A three-helix minibinder against a ribonuclease P protein

We start with a 71-residue minibinder that lays its first helix across the target, with its third helix resting alongside. The target is the ribonuclease P protein component from Bacteriovoracales.

Here is the target: MADNSYDKSYRLLSAQDFSYLRKNSKRFKSKWLMAYYKPTRIRLPESHSRIGFSVTKKVGNAVLRNRYKRIMRDMFRNSTLKEKGLDILVIVSPYITKNNSNKDDQEKCLKDSFSHLLKTL

And here is the starting design: DDEFQDLLEEGVEILMEIEEEREKSKKKKISKKSRKKLKKIIKKLIKLYRKSSPKAKPSIKEAINVFAEVL

Predicted starting complex, target first:
């Protein structure tokens, strides 16, 4: 069974990683998420994907934002996208909380949109 | 830690807005609004850098440099 752990090597950790992604990235756009992605700048043959999340204060308080990141990290960790050798930045639209006050509906929207992303990339 | 992560994420959102602006206009010129937003983030990062521990300073300095290059 493949290792499903999520450690620091799967994270976009530096400002230079984000600077790399702002130029010439492909885009995924859905109602609640946008992503920028391209082949990882890590040049090793066994390179795996790295993922970063931007969930700004417009979405909600720190507790909510950290919960959204945890949900997406768990889904990424268990996905085949982890192995596709991409650097990926995911941005959550603040409209996910502005259009629906129900917390369970918000999380379903997040999960459905991110599941679509994981299957498409 | 949380303060740096928040500033980094906010600055990254601005960088992506700038790249979208450049693609639409076919010019590399940064709008006055985006420039002001990025300058605000850089000022906050400089304040954070001054009060941060020696172990945290290199990461904060890297972010300042990356964002300043866009200006």
């Amino acid at each position: 069974m493949a290792d499903n752990s999520y450690d620091k090597s799967y994270r976009l950790l530096s400002a230079q990683d984000f600077s790399y992604l702002r130029k010439n990235s492909k885009r995924f756009k859905s109602k609640w998420l946008m992503a920028y992605y391209k082949p990882t700048r890590i040049r090793l043959p066994e390179s795996h994907s790295r993922i970063g999340f931007s969930v700004t204060k417009k979405v909600g308080n720190a507790v909510l934002r950290n919960r959204y990141k945890r949900i997406m990290r768990d889904m990424f960790r268990n996905s085949t996208l982890k192995e596709k050798g991409l650097d990926i930045l995911v941005i959550v639209s603040p409209y996910i909380t502005k259009n629906n006050s129900n917390k369970d509906d918000q999380e379903k929207c997040l999960k459905d949109s991110f599941s679509h992303l994981l299957k498409t990339l | 830690d949380d303060e740096f992560q928040d500033l980094l994420e906010e600055g990254v959102e601005i960088l992506m807005e700038i790249e979208e602006e450049r693609e639409k206009s076919k010019k590399k010129k940064i709008s006055k609004k985006s420039r002001k937003k990025l300058k605000k983030i850089i000022k906050k990062l400089i304040k954070l850098y001054r009060k941060s521990s020696p172990k945290a300073k290199p990461s904060i300095k890297e972010a300042i440099n990356v964002f300043a290059e866009v200006l």

The middle of helix 1 is hydrophobic: binder Leu8 and Val12 meet target Phe18, and binder Met16 reaches the target's strands. On either side, binder Asp6, Glu9, Glu19 and Glu23 pair with target Arg65, Lys69, Arg22 and Arg27, respectively.

Nothing here is measured in a lab; every structure and every effect is a computed prediction. Each candidate is built on the best design so far, the parent, and replaces it only by doing better.

1. We begin with p.Met16Ala, in the middle of helix 1, where methionine lies against target Leu21, Arg22, Tyr36, Leu89 and Ile91. The model suggests that this substitution leaves affinity about where it was. Alanine only grazes the target, and binder Glu19 loses its salt bridge, but binder Glu9 gains a backbone hydrogen bond to target Ser54 and binder Val12 reaches target Leu89. Gains and losses may cancel, and we keep the parent.

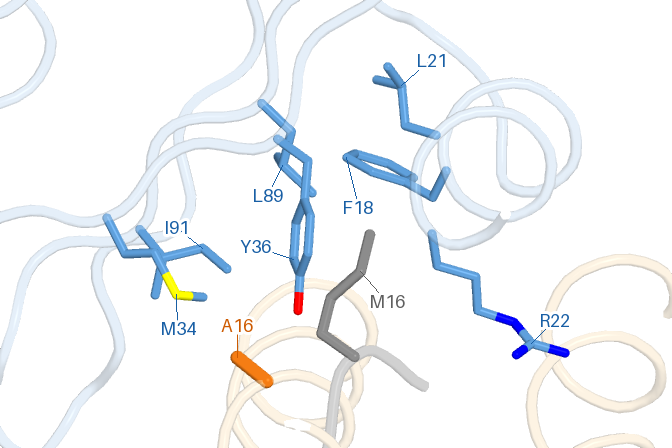
Here is p.Met16Ala, with the old side chain gray, the new one orange, and target residues including Tyr36, Leu89 and Ile91 blue. Throughout, dashed lines are the polar contacts of just the one model drawn; the discussion ignores those that don't recur across predictions.

2. Next, p.Glu20Lys reverses a charge on helix 1, where glutamate brushes target Arg27, Met34 and Tyr36. So, this candidate versus the parent: they are predicted to bind about the same. Lysine brushes the same residues, probably too lightly for its charge to matter. The parent stays.

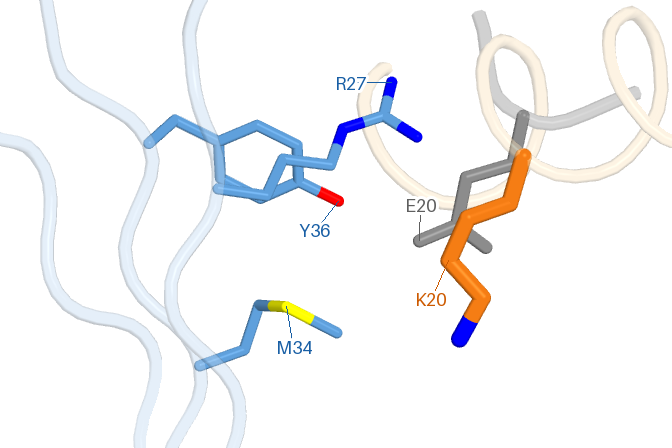
We see p.Glu20Lys beside target Arg27, Met34 and Tyr36.

3. Now we pair p.Glu13Trp with p.Leu15Arg on helix 1. Glu13 grazes target Thr56, and Leu15 rests on target Arg22. Together they render the binder less potent in predicted binding, and both are dropped. The candidate cannot be placed with confidence. Tryptophan may be too bulky, or the new arginine may repel target Arg22, but we cannot separate the two.

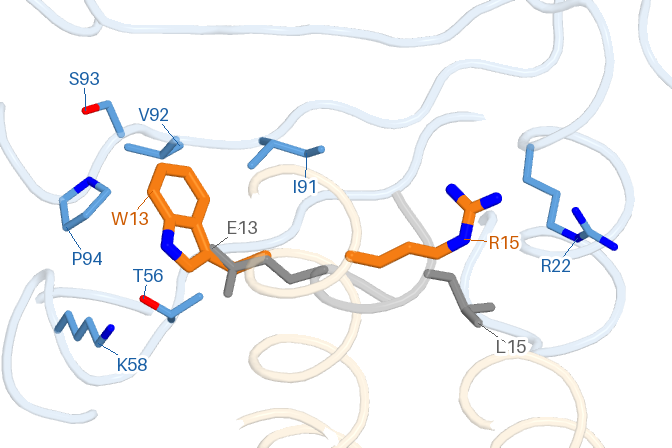
This view shows p.Glu13Trp and p.Leu15Arg with target Arg22, Thr56, Lys58 and Pro94.

4. With p.Glu20Tyr, an aromatic ring replaces the glutamate that skims target Arg27, Met34 and Tyr36. Modelled affinity stays roughly where it was, so the parent stands. Tyrosine finds no stable contact, which again suggests a position at the margin of the interface.

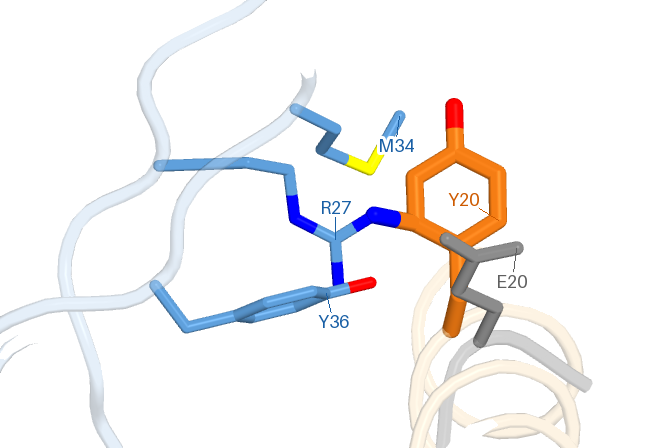
Target Arg27, Met34 and Tyr36 appear with p.Glu20Tyr.

5. Over on helix 3, p.Val66Tyr enlarges a residue seated against target Ala15 and Gln16. Candidate versus parent: the candidate is expected to bind more weakly, and valine stays. There is no reliable placement to inspect, but a large ring plausibly lacks room so close to the target's helix.

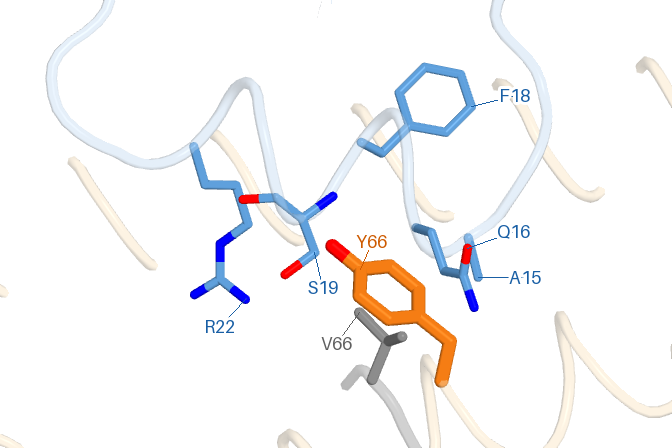
Here is p.Val66Tyr near target Ala15, Gln16 and Ser19.

6. This candidate combines p.Glu9Arg and p.Glu62Ser. On helix 1, Glu9 lies against target Ser54 and pairs with target Lys69; on helix 3, Glu62 touches target Gln16. The pair makes for a weaker predicted binder, with an uncertain position on the target, and we leave it behind. Arginine facing Lys69 would turn attraction into repulsion, a likely cause, although the serine may contribute.

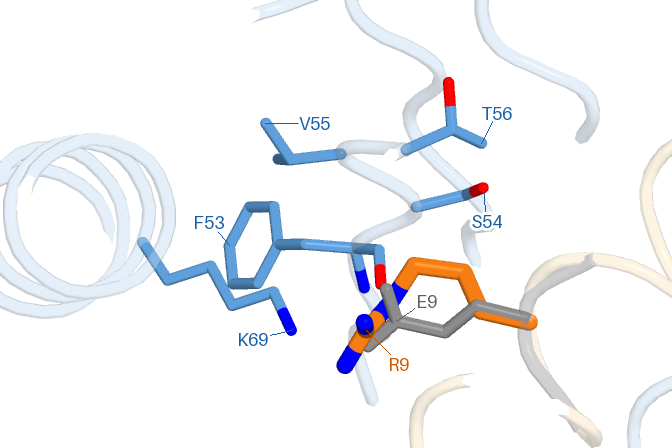
The p.Glu9Arg substitution is laid onto the parent's pose, beside target Ser54, Val55 and Lys69.

7. In p.Glu19His, we change a helix 1 residue that leans on target Arg22 and forms a salt bridge with it. The model suggests that affinity ends up lower, so glutamate stays. We have no trustworthy new contacts, but histidine is mostly uncharged at neutral pH and is probably a poorer partner for arginine.

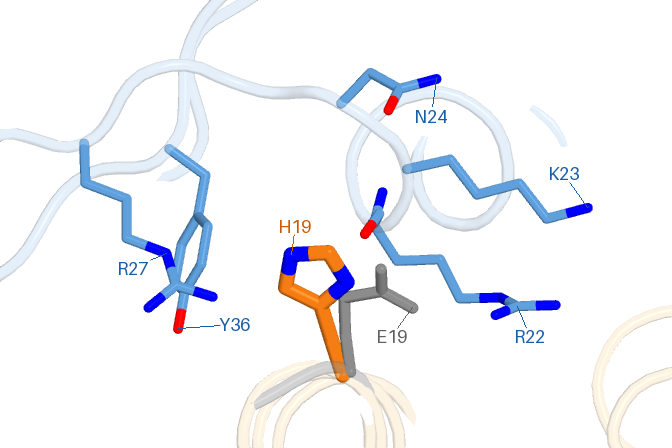
Overlaid on the parent's pose, p.Glu19His appears with target Arg22, Arg27 and Tyr36.

8. Now p.Leu15Val comes together with p.Met16Ala. Both old residues touch target Arg22, and methionine also reaches target Leu21, Tyr36, Leu89 and Ile91. So, this candidate versus the parent: the candidate is predicted to bind tighter, and it becomes the parent. Val15 meets target Phe18, and Ala16 sits on target Tyr36. Binder Glu9 gains its backbone hydrogen bond to target Ser54, binder Val12 reaches target Ile91, and binder Glu13 pairs with target Lys58. Smaller side chains may let the helix seat better. Since alanine alone is neutral, valine seems to matter, either by itself or in partnership.

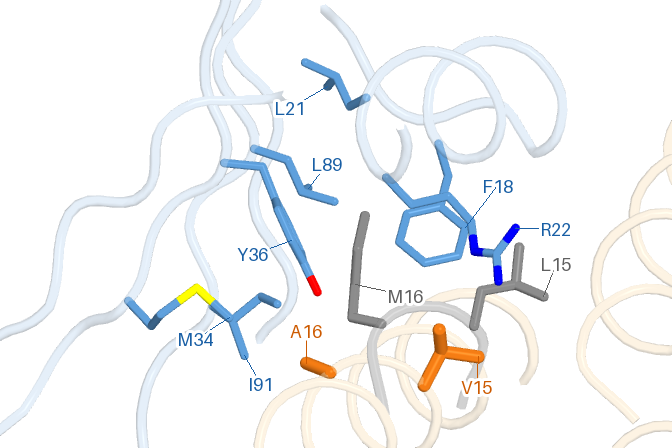
We see p.Leu15Val and p.Met16Ala with target Phe18, Arg22, Tyr36 and Ile91.

9. Take p.Glu9Tyr with p.Val70Glu. Glu9 hydrogen-bonds to target Ser54 and the backbone of target Val55, and pairs with target Lys69; Val70, on helix 3, grazes target Arg22. These substitutions render the binder less potent in the prediction, and neither is kept. Glu70 gains a salt bridge to that arginine, and Tyr9 spreads over target Gly52, Phe53, Ser54 and Leu89. But the links to Val55 and Lys69 go, as do binder Asp6's salt bridges to target Lys57 and Arg65. Added packing apparently cannot replace that polar network.

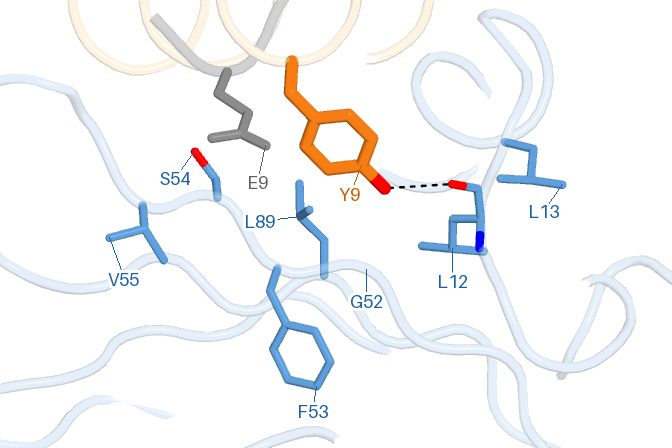
Here is p.Glu9Tyr among target Leu12, Gly52, Phe53, Ser54 and Leu89.

10. With p.Glu13Ala, we trim a helix 1 side chain that hydrogen-bonds to target Thr56, touches target Pro94 and pairs with target Lys58. The model suggests that this leaves affinity higher than before, and we carry it forward. Alanine makes only glancing contact, while binder Val12 now also meets target Ser54 and Leu89. Perhaps glutamate holds the helix off the strands, or costs more to strip of water than its bonds repay. A salt bridge in a structure need not be a net benefit.

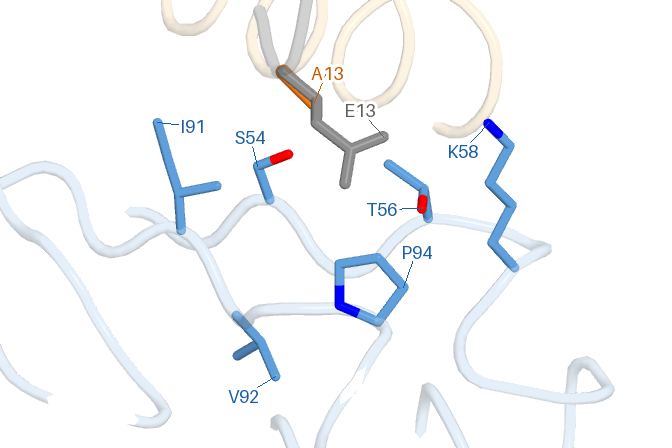
This view shows p.Glu13Ala with target Ser54, Thr56, Lys58 and Pro94.

11. Next come p.Glu19Phe and p.Glu62Ile. Glu19 pairs with target Arg22, while Glu62 rests on target Ala15 and Gln16, hydrogen-bonding to the latter's backbone. Set against the parent, this candidate is computed to bind more weakly, and we discard it. Ile62 keeps the packing without the hydrogen bond, and Phe19 hardly reaches the target. Losing the acid at position 19 would fit the histidine result, though either substitution could be responsible.

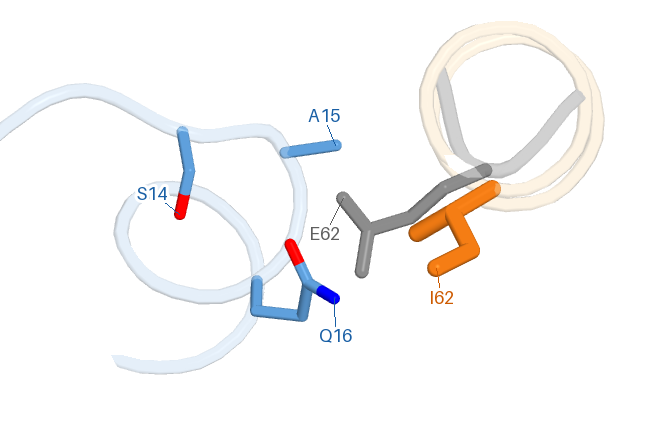
Target Ser14, Ala15 and Gln16 are drawn around p.Glu62Ile.

12. On helix 3, p.Glu62Asp shortens that same glutamate beside target Ala15 and Gln16, and p.Phe67Gly removes a ring lying against target Phe18. The pair renders the binder neither more nor less potent, as modelled, and the parent stays. Asp62 still touches Gln16, while Gly67 has no lasting contact. The ring and the lost hydrogen bond appear dispensable here.

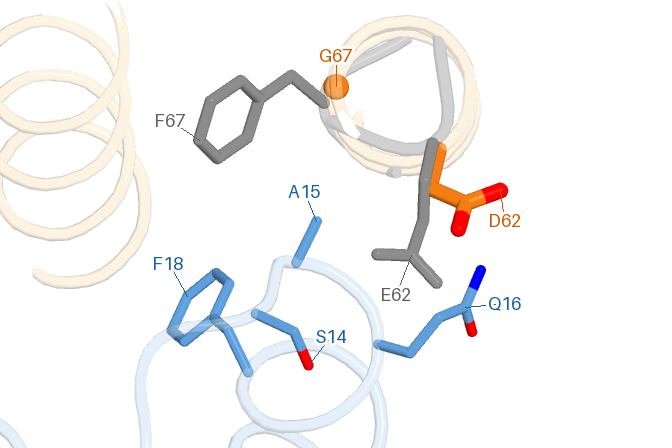
We see p.Glu62Asp and p.Phe67Gly with target Ala15, Gln16 and Phe18.

13. Consider p.Glu9Phe with p.Glu20Asn. Glu9 engages target Phe53, Ser54, Val55 and Lys69, and in this parent Glu20 pairs with target Lys29. The model puts affinity far lower than before, so both are dropped. Phe9 packs along the target's strands and keeps the backbone bond to Ser54, but loses Val55 and Lys69. Asn20 holds nothing steadily, and binder Asp6 loses its salt bridge to target Arg65. The resemblance to the Tyr9 candidate points toward position 9, with the lost Lys29 pairing possibly adding to the cost.

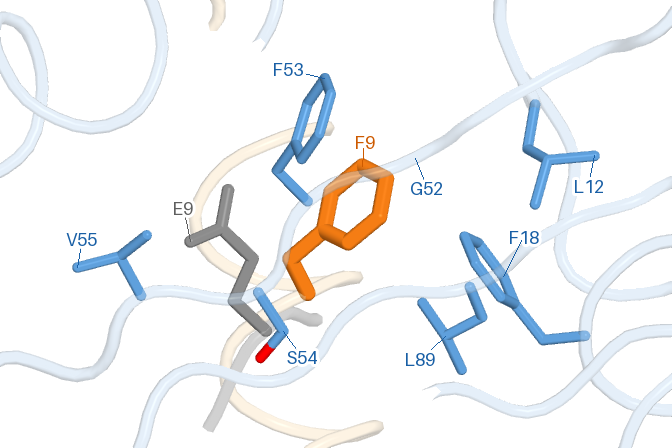
Here is p.Glu9Phe beside target Gly52, Phe53, Ser54 and Leu89.

14. Now helix 1 takes p.Gln5Trp and p.Val12Phe. Gln5 skims target Leu13, Phe53 and Lys69, while Val12 nestles among target Phe18, Ser54, Leu89 and Ile91. So, candidate versus parent: the candidate is predicted to bind far more weakly, and the parent stands. No dependable arrangement emerges. Phenylalanine may overfill the space that valine occupies, though tryptophan could share the blame.

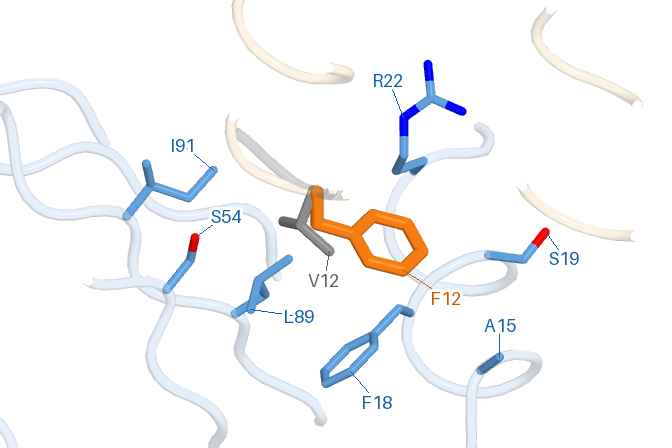
This view shows p.Val12Phe with target Phe18, Ser54, Leu89 and Ile91.

15. In p.Leu8Gly with p.Phe67Asp, we replace helix 1's contact with target Ala15 and helix 3's contact with target Phe18. This renders the binder much less potent in predicted binding, and neither goes forward. With the placement uncertain, contacts cannot tell us why. Glycine can loosen a helix, and aspartate puts charge in hydrophobic surroundings. Either seems likelier than simple loss of the ring, which candidate 12 tolerates.

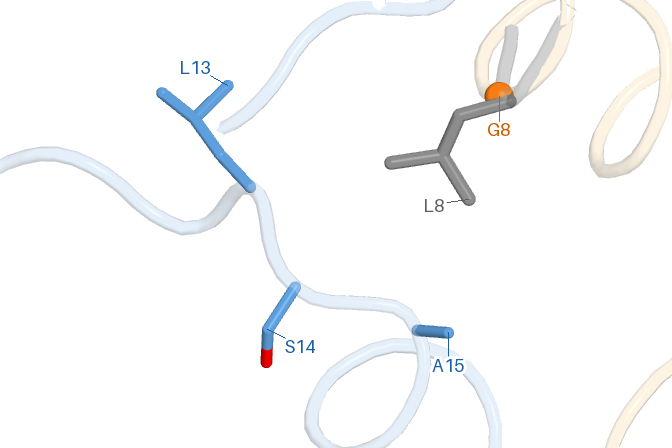
Laid onto the parent's pose, p.Leu8Gly appears with target Leu13, Ser14 and Ala15.

16. Here p.Val12Leu accompanies p.Val70Glu. Val12 sits among target Phe18, Ser54, Leu89 and Ile91, and Val70 just reaches target Arg22. The model suggests that the pair leaves affinity far lower, so both valines stay. Glu70 again pairs with that arginine, but Leu12 keeps only Phe18 and Leu89. Binder Leu8 comes off target Ala15, and binder Val15 off target Phe18. Leucine may wedge the helix outward; however, both candidates carrying Glu70 fare worse, so it is also suspect.

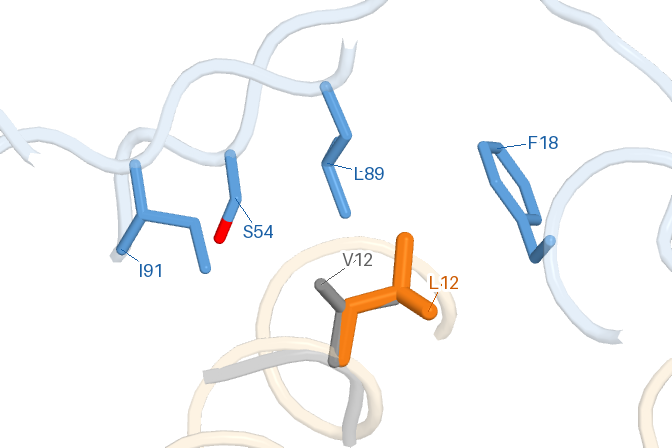
Target Phe18, Ser54, Leu89 and Ile91 are shown with p.Val12Leu.

17. We try p.Val12Met in that same pocket, along with p.Arg22Trp, which replaces a helix 1 arginine lying near the target's own Arg22. Candidate versus parent: their computed binding is about the same, and the parent remains. Met12 touches target Phe18 and Leu89, Trp22 grazes target Arg22, and binder Glu19 gains bonds to target Arg27 and Tyr36. Flexible methionine may adapt to the pocket, or relief of charge repulsion may offset a cost there.

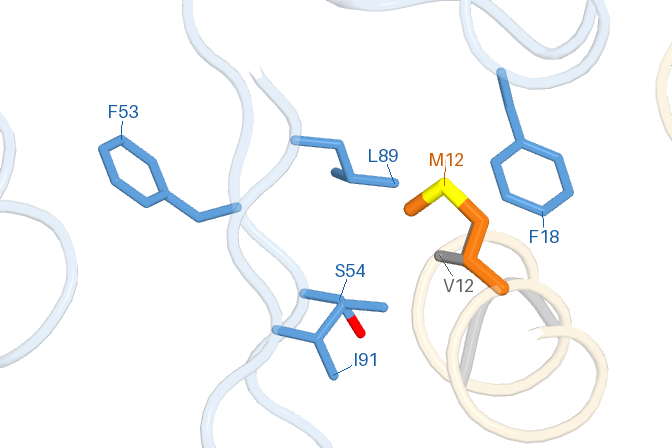
We see p.Val12Met among target Phe18, Phe53, Leu89 and Ile91.

18. Now take p.Glu19Asp with p.Arg22Gln. Binder Glu19 pairs with target Arg22, while binder Arg22 brings a like charge close to it. The substitutions are predicted to render the binder more potent at binding, and we keep both. Asp19 forms salt bridges with target Arg22 and Arg27 and hydrogen-bonds to target Tyr36; Gln22 makes no persistent contact. A better-connected acid and reduced repulsion may both help, but neither is tested alone.

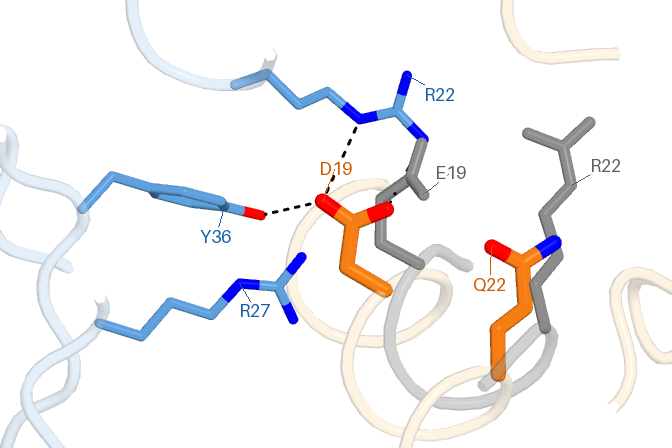
Here are p.Glu19Asp and p.Arg22Gln with target Arg22, Arg27 and Tyr36.

That candidate is the best overall, with far better predicted binding than the starting design. It carries p.Glu13Ala, p.Leu15Val, p.Met16Ala, p.Glu19Asp and p.Arg22Gln, all on helix 1, and its interface is modelled with confidence.

Its sequence is: DDEFQDLLEEGVAIVAEIDEEQEKSKKKKISKKSRKKLKKIIKKLIKLYRKSSPKAKPSIKEAINVFAEVL

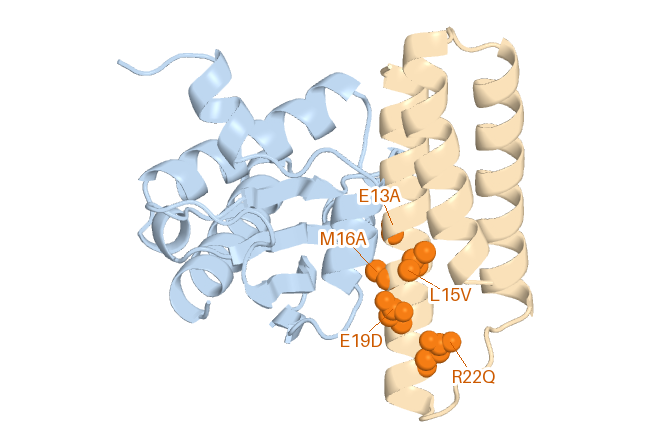
The whole final complex shows the target in pale blue and the binder in pale orange, with side chains that differ from the start as orange spheres.

So what does this target want? The predictions favor a helix with a compact, nonpolar centre: valines at binder positions 12 and 15 and alanines at 13 and 16, over target Phe18, Tyr36, Leu89 and Ile91. They favor acids on both flanks. At one end, binder Asp6 meets target Lys57 and Arg65, and binder Glu9 ties into target Ser54, Val55 and Lys69. At the other, binder Asp19 and Glu23 engage the basic patch of target Arg22, Arg27 and Lys29, with a neutral residue at binder position 22. Binder Leu8 and Val66 add support on target Ala15, while binder position 20 appears fairly tolerant.

The predictions disfavor losing the acid at binder position 9 or 19, placing large rings at 12, 13 or 66, and combining glycine at 8 with aspartate at 67. Much of that evidence comes from paired substitutions, so the broad pattern is the safest guide: small side chains in the middle, and acids facing the target's positive charges on either side.